The target was an HPt (histidine phosphotransfer) domain-containing protein from Gammaproteobacteria, possibly just one domain of the full protein. Its site was an almost entirely helical surface mixing hydrophobic, small polar and charged side chains.

Target sequence: MKELGSESPMESLFDIRSLEAITGGEPAALQRLLETLLASSRDDRTRLAELLALADLQGVAELAHRIKGAARVVGSSLLVESCSCLEKACQNPSESSERIANLASSLEGKLSAFEISISTELAKL

Starting nanobody (VHH): EVQLVESGGGVVQPGGSLRLSCAASGFTIGDYVMYWYRQAAGIERELIASISTGGKTNYVDSVKGRFTISRDNSENTMYLQMNSLRAEDTGLYYCAAFNPQRLRSRDDYVYWGQGTLVTVSS

The two are predicted to dock like this:
């Protein structure tokens, strides 16, 4: 039975070393970064739903590209891969709308999980 | 126009050294966290080194002790000194700049260079 206090950070959601590189190890800066990441992720999920409702596949690809950039910087391999798959699918004229919808749903779920991880880290501060 | 231009790549023998440069225009690098990434054939880009706005450096284990990132704000240029090069260091090297304060704006918050090729061959 694992003790509650021995849980490691979720491996695939972000890399704490990347966050420390961004913040210089300062607690107030880390708090501000985490708040910014949380708000940005919520904006991204809202924007993703809007673009899908408009069937704006170029907009979806551009959004996935922007999310991927942030995901690389914070060391989130799952988000990078999900964004890459969605971006490529949106740029492929032969790709089915069902496949694109599935990839977008998967990205939304990973963003939601990322937000939970961020909120957990914020509660520790 | 914002631009990051890498230079200094080339062909070297194992054990050799190279110094990469990343010259920035259109923005002040001192306001950004600066990164070096490496991309081997068939693999996604991997972060290898970073330098914060305050000058704190970080490295992945595979390059610690061999590579040194530095920044010259007066020349608006970042460097990567690479010593004791190995065949596994072969790849495209990209610099990147990231400003987390721009994550919620429509402005670009990450800039990428086009890459400079490093080949380490016997």
């Amino acid at each position: 039975m694992k003790e509650l206090g021995s849980e490691s950070p979720m491996e695939s959601l972000f890399d704490i070393r990347s966050l420390e590189a961004i913040t210089g190890g300062e607690p107030a800066a880390l708090q501000r970064l985490l708040e910014t990441l949380l708000a940005s992720s919520r904006d991204d999920r809202t924007r993703l739903a809007e673009l899908l409702a408009l069937a704006d596949l170029q907009g979806v690809a551009e959004l996935a590209h922007r999310i991927k950039g942030a995901a690389r910087v914070v060391g989130s391999s799952l988000l990078v891969e999900s964004c890459s798959c969605l971006e490529k699918a949106c740029q492929n004229p032969s790709e089915s709308s069902e496949r694109i919808a599935n990839l977008a749903s998967s990205l939304e779920g990973k963003l939601s999980a990322f937000e939970i991880s961020i909120s957990t880290e914020l509660a520790k501060l | 126009e914002v631009q990051l231009v890498e230079s200094g790549g080339g062909v070297v023998q194992p054990g050799g050294s190279l110094r990469l440069s990343c010259a920035a225009s259109g923005f002040t690098i001192g306001d950004y966290v600066m990164y070096w990434y490496r991309q081997a054939a068939g693999i996604e880009r991997e972060l290898i080194a970073s330098i914060s706005t305050g000058g704190k450096t970080n490295y992945v284990d595979s390059v610690k002790g061999r590579f040194t990132i530095s920044r010259d704000n007066s020349e608006n240029t970042m460097y990567l000194q690479m010593n004791s090069l190995r065949a596994e260091d072969t790849g495209l090297y990209y610099c990147a700049a990231f400003n987390p304060q721009r994550l919620r704006s429509r402005d670009d918050y990450v800039y990428w260079g086009q890459g400079t090729l490093v080949t380490v061959s016997s």

Residues were numbered sequentially along each chain, not by an antibody scheme. At the start, the binder's CDR1 and CDR3 covered target Ile22 and Val73, while CDR3 also reached the target stretches from Thr36 to Asp43 and Arg66 to Ala70. Every structure and every verdict on binding here came from computation, not experiment.

Step 1 made D108E in CDR3, where binder Asp108 only grazed target Arg66. The variant ranked lower than the starting design, which remained the current lead. It could not be placed reliably on the target, a result that so faint a contact did not explain.

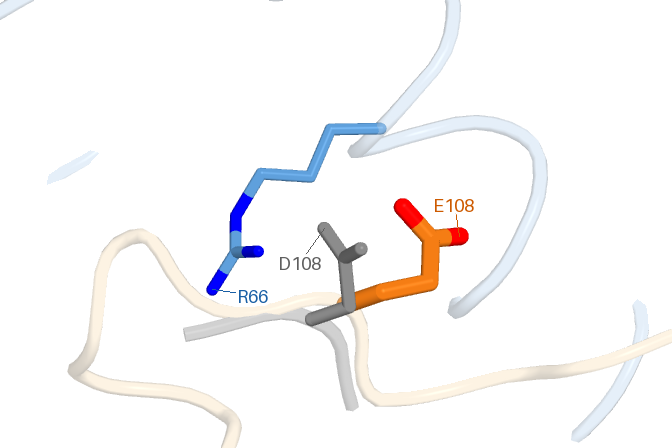
D108E beside target Arg66, with the old side chain gray, the new one orange and the target's residues blue. The close-ups each come from a single predicted structure, whose polar contacts are dashed; the text follows the consensus of the predictions, so the two can differ.

Step 2 tried Y35W+S105L. Binder Tyr35 in CDR1 rested on target Val73, and Ser105 in CDR3 made a backbone hydrogen bond to target Arg66. The pair gave a poorer predicted binder and was dropped. Its pose was uncertain; added bulk at either position may have been responsible.

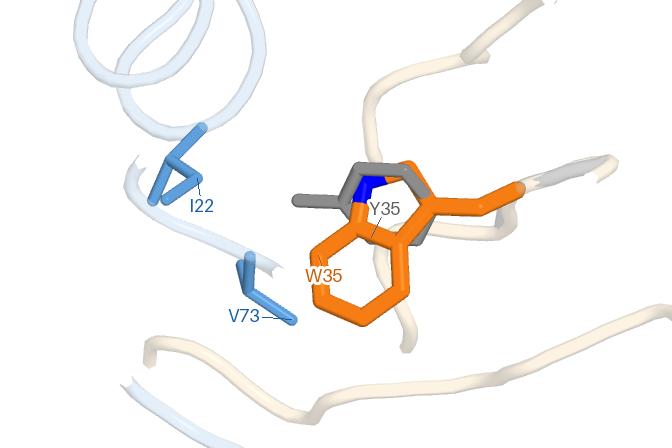
Y35W laid onto the earlier design's pose, with target Ile22 and Val73.

Step 3, Y35F, removed the hydroxyl from that same ring on target Val73. This design ranked higher and became the current lead. Binder Phe35 packed against both Ile22 and Val73 of the target, suggesting that a less polar ring suited this hydrophobic patch.

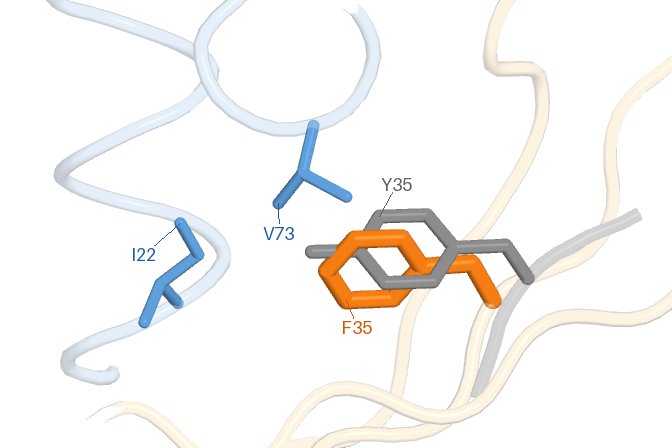
Y35F with target Ile22 and Val73.

Step 4, D107E, lengthened a CDR3 residue whose backbone hydrogen-bonded to target Arg66. The ranking was essentially unchanged, and the mutation was not kept. Binder Glu107 made the same bond, which presumably depended little on side-chain length.

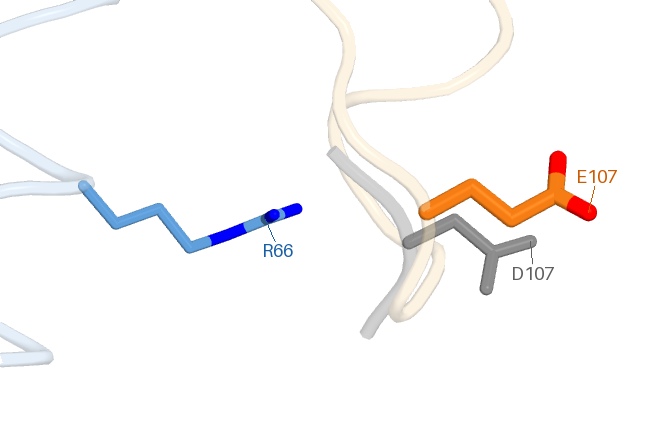
D107E with target Arg66.

Step 5 was R104K in CDR3. Binder Arg104 lay against target Ala39 and Ser40 and formed a salt bridge with target Asp43. The variant was expected to be a much weaker binder and was discarded. No dependable pose emerged. Since lysine kept the charge, arginine's reach and hydrogen-bonding geometry probably mattered.

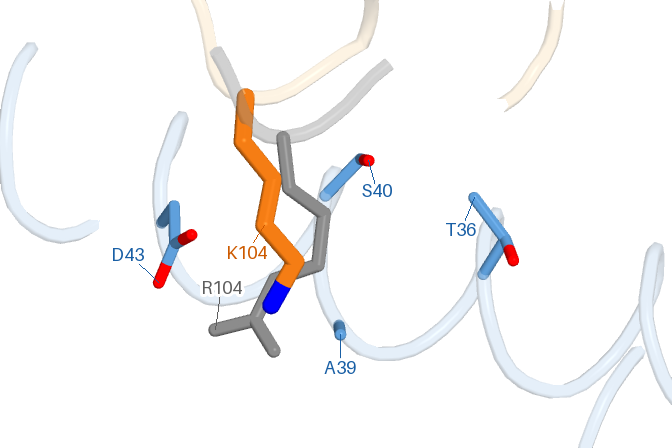
R104K with target Thr36, Ala39, Ser40 and Asp43.

Step 6, Y109W, enlarged a CDR3 tyrosine that contacted target Arg66 and Ala70 and hydrogen-bonded to the Arg66 backbone. It ranked lower, so the current lead stood. Binder Trp109 retained only the Ala70 contact. Binder Val110 gained target Val73, but binder Arg104 lost its packing on target Ala39 and Ser40, and binder Lys56 lost a hydrogen bond to target Gly24. The larger ring may have shifted the binder's seating.

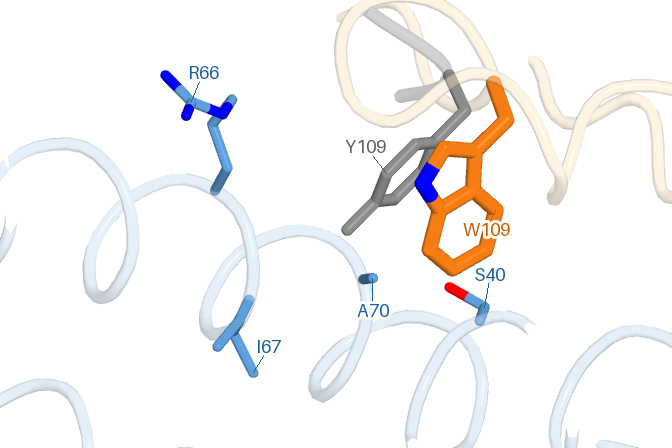
Y109W with target Ser40, Arg66, Ile67 and Ala70.

Step 7, R104Q, put a neutral amide in place of the arginine paired with target Asp43. The result, a poorer predicted binder, was set aside. Binder Gln104 still lay on target Ala39 and Ser40, and binder Phe98 picked up target Leu33. However, the salt bridge became a simple hydrogen bond, the likely source of the loss.

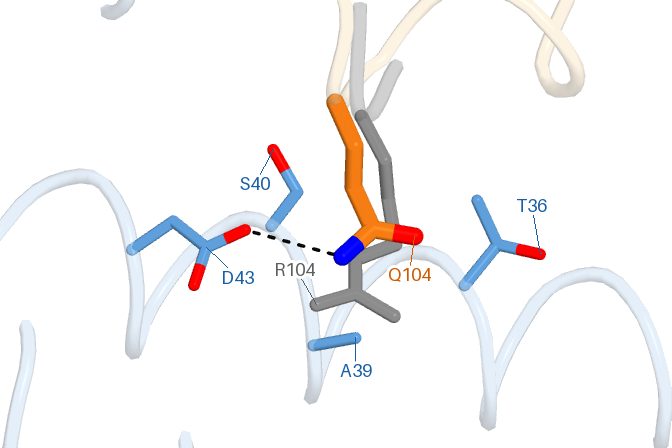
R104Q with target Thr36, Ala39, Ser40 and Asp43.

Step 8 made L103I in CDR3. Binder Leu103 sat on target Thr36 and Leu37, with a backbone hydrogen bond to target Ser40. The design ranked far lower and was not retained. It had no trustworthy pose; branching closer to the backbone may have spoiled the loop's fit against the helix.

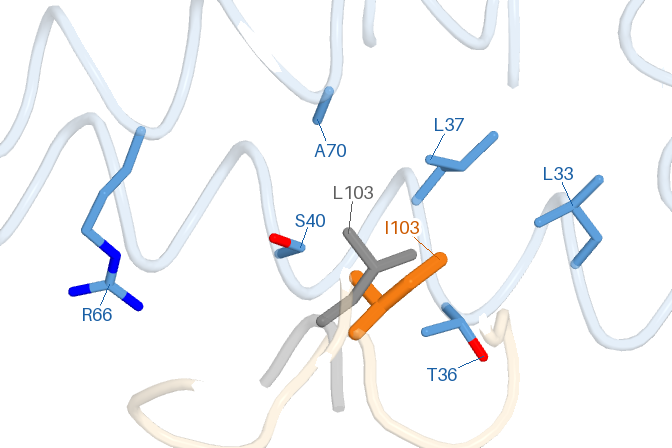
L103I with target residues including Thr36, Leu37 and Ser40.

Step 9, F98V, replaced the CDR3 ring lying across target Ile22 and Val73. A far poorer predicted binder resulted, leaving the current lead in place. The binding mode was unresolved, plausibly because valine was too short to span the patch.

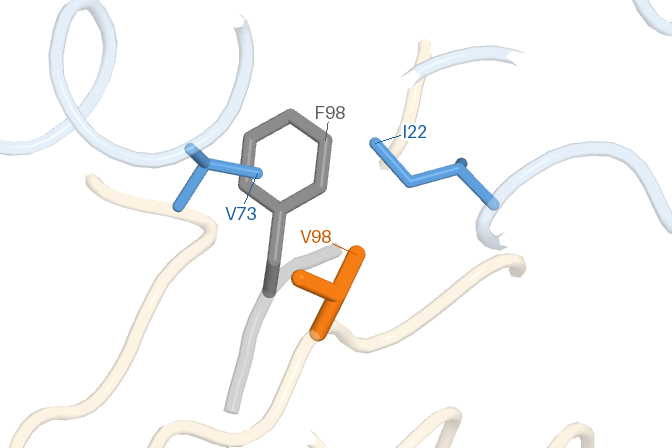
F98V with target Ile22 and Val73.

Step 10 combined S52N+S105T. Binder Ser52 in CDR2 brushed target Ala21 and Ile22, and binder Ser105 had its backbone bond to target Arg66. The pair ranked higher, and both mutations were carried forward. Thr105 kept that bond, while Asn52 lightly touched target Ile22, Thr23 and Gly24. These small differences neither explained the gain nor singled out one mutation.

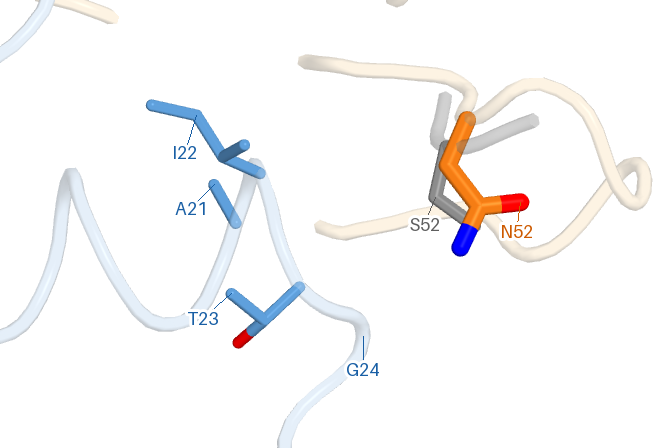
S52N with target Ala21, Ile22, Thr23 and Gly24.

Step 11, Y109P, replaced the tyrosine that lay on target Arg66 and Ala70 and bonded to the Arg66 backbone. Expected to be a stronger binder, this variant became the current lead. Binder Pro109 packed only on Ala70, and binder Asp107 also lost its bond to Arg66. The contacts did not account for the gain, though proline may have stiffened CDR3 in a favorable shape.

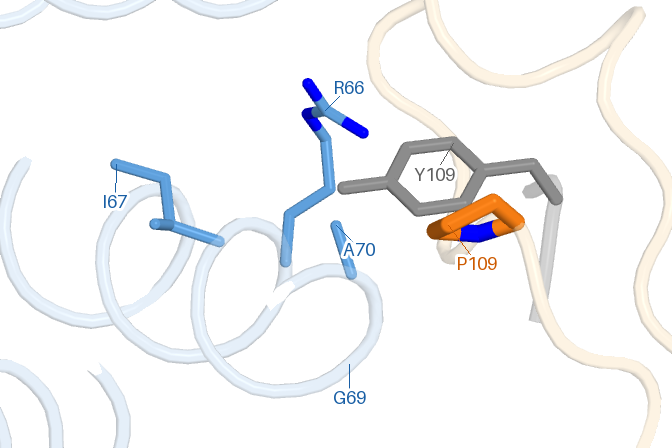
Y109P with target Arg66, Ile67, Gly69 and Ala70.

Step 12 tried N52T+R106G+P109Y. On the binder, Asn52 skimmed target Ala21 through Gly24, Arg106 in CDR3 leaned on the like-charged target Arg47, and Pro109 sat on target Ala70. The variant ranked about level and was not adopted. Thr52 and Gly106 made only glancing contacts, while Tyr109 regained its bond to target Arg66. Elsewhere, binder Pro100 gained target Leu33, but binder Glu44 lost a salt bridge to target Arg72. Gains and losses may have cancelled.

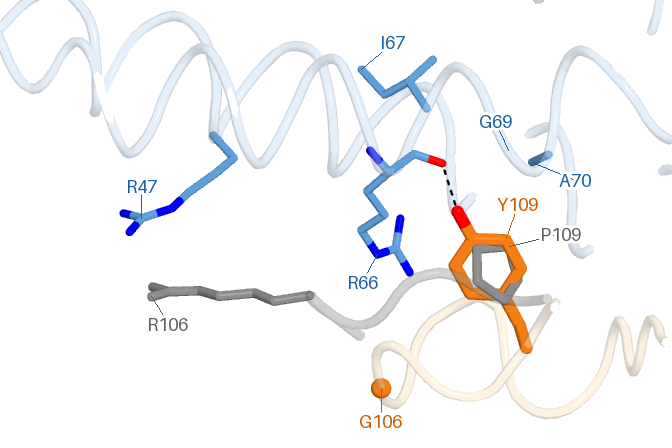
P109Y and R106G with target residues including Arg47, Arg66 and Ala70.

Step 13 was N52F+R106Y+D108L. Binder Asn52 skirted the target around Ile22, binder Arg106 met target Arg47, and binder Asp108 grazed target His65, Arg66 and Gly69. The combination ranked far lower and was dropped. With no reliable pose, the loss could not be traced to any one of these more hydrophobic replacements.

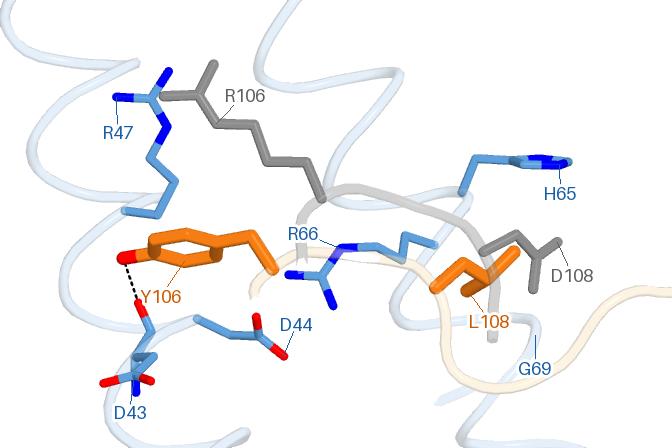
R106Y and D108L with target residues including Arg47, His65 and Arg66.

Step 14 made F35Y+R102L+D107E. Binder Phe35 covered target Ile22 and Val73, while Arg102 and Asp107 in CDR3 only brushed target Arg66. This was a better predicted binder and became the current lead. Tyr35 kept only the Val73 contact, Leu102 remained peripheral, and Glu107 restored the backbone bond to Arg66. Removing a positive charge near that arginine may have helped, but R102L was not tested alone.

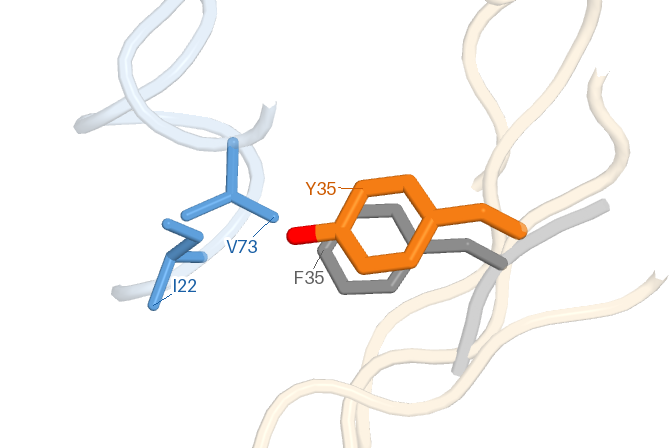
F35Y with target Ile22 and Val73.

Step 15, E107D, shortened the binder glutamate whose backbone bonded to target Arg66. The ranking hardly moved, and the current lead kept Glu107. Aspartate made the same bond, suggesting that the preceding gain owed little to this side chain.

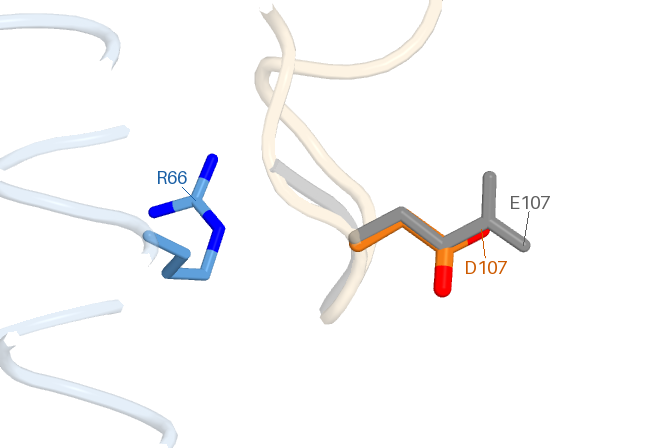
E107D with target Arg66.

Step 16 combined P100L+D108P+P109H in CDR3. Binder Pro100 had no consistent contact, Asp108 grazed target His65, Arg66 and Gly69, and Pro109 rested on target Ala70. The variant was expected to be a much weaker binder and was discarded. Leu100 reached target Leu33 and Thr36, and His109 hydrogen-bonded to target Arg66. However, binder Tyr35, Tyr37 and Glu44 lost their packing on target Val73, Arg72 and Val80, respectively. Rearranging the prolines may have reshaped the loop and tilted the nanobody away.

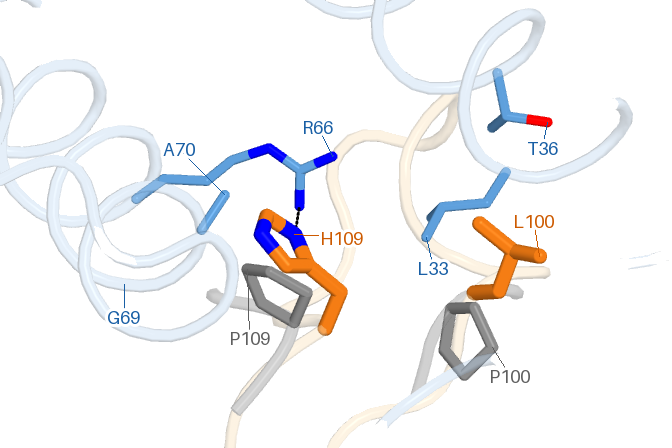
P109H and P100L with target Leu33, Thr36, Arg66, Gly69 and Ala70.

Step 17, F98I+R106W, changed the binder ring on target Ile22 and Val73 and the binder arginine against target Arg47. It ranked far lower, so the current lead held. No convincing pose was found. The loss echoed F98V, although the bulky tryptophan could also have contributed.

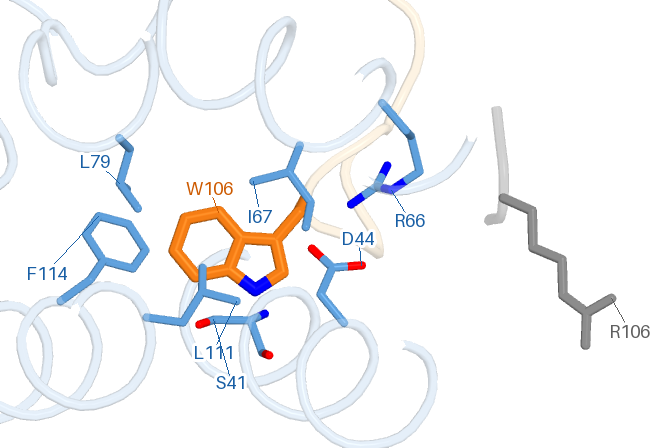
R106W laid onto the earlier design's pose, with target residues including Ser41, Asp44, Arg66 and Ile67.

Step 18 tried R104N+T105E. Binder Arg104 engaged target Ala39, Ser40 and Asp43, while binder Thr105 now only grazed target Arg66. The pair gave a far poorer predicted binder and was not kept. Glu105 made a backbone bond to target Arg66, but Asn104 merely brushed target Thr36, and binder Tyr35 lost target Val73. Losing the arginine was the likelier cause, given the single mutations there.

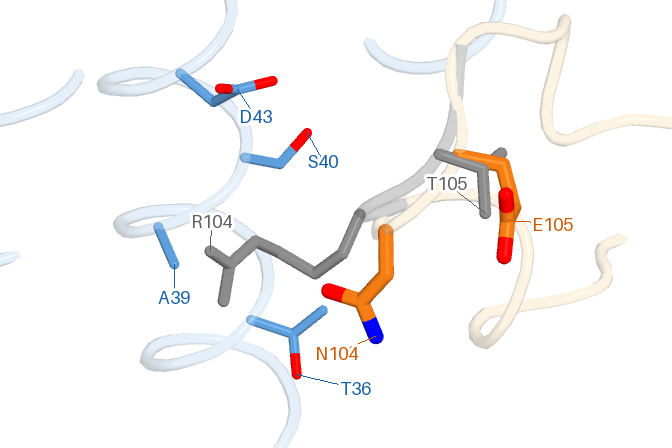
R104N and T105E with target Thr36, Ala39, Ser40 and Asp43.

The best design came from step 14 and carried S52N+R102L+S105T+D107E+Y109P, with position 35 back to tyrosine. It ranked far higher than the start, and its interface was predicted with confidence.

Final sequence: EVQLVESGGGVVQPGGSLRLSCAASGFTIGDYVMYWYRQAAGIERELIASINTGGKTNYVDSVKGRFTISRDNSENTMYLQMNSLRAEDTGLYYCAAFNPQLLRTREDPVYWGQGTLVTVSS

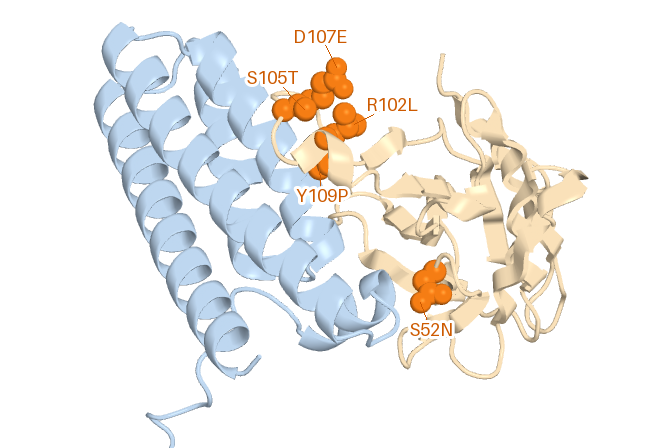
The final complex, with the target pale blue, the binder pale orange and side chains that differ from the start as orange spheres.

Overall, the predictions favored a binder with three CDR3 anchors: aromatic Phe98 across target Ile22 and Val73, Leu103 on target Thr36 and Leu37, and Arg104 paired with target Asp43. Around them, they favored phenylalanine or tyrosine at binder position 35 and a compact proline at 109 over target Ala70. Target Arg66 was held mainly by binder backbone bonds, and either acidic residue served at position 107. Binder Asn52 bonded to the backbone of target Ala21, and framework Tyr37, Glu44 and Trp112 surrounded target Arg72, though none of these was tested in isolation. The predictions argued against replacing the anchors, even conservatively, and against tryptophan at 109, glutamate at 108, or new loop contacts that came at the expense of packing around target Arg72 and Val73.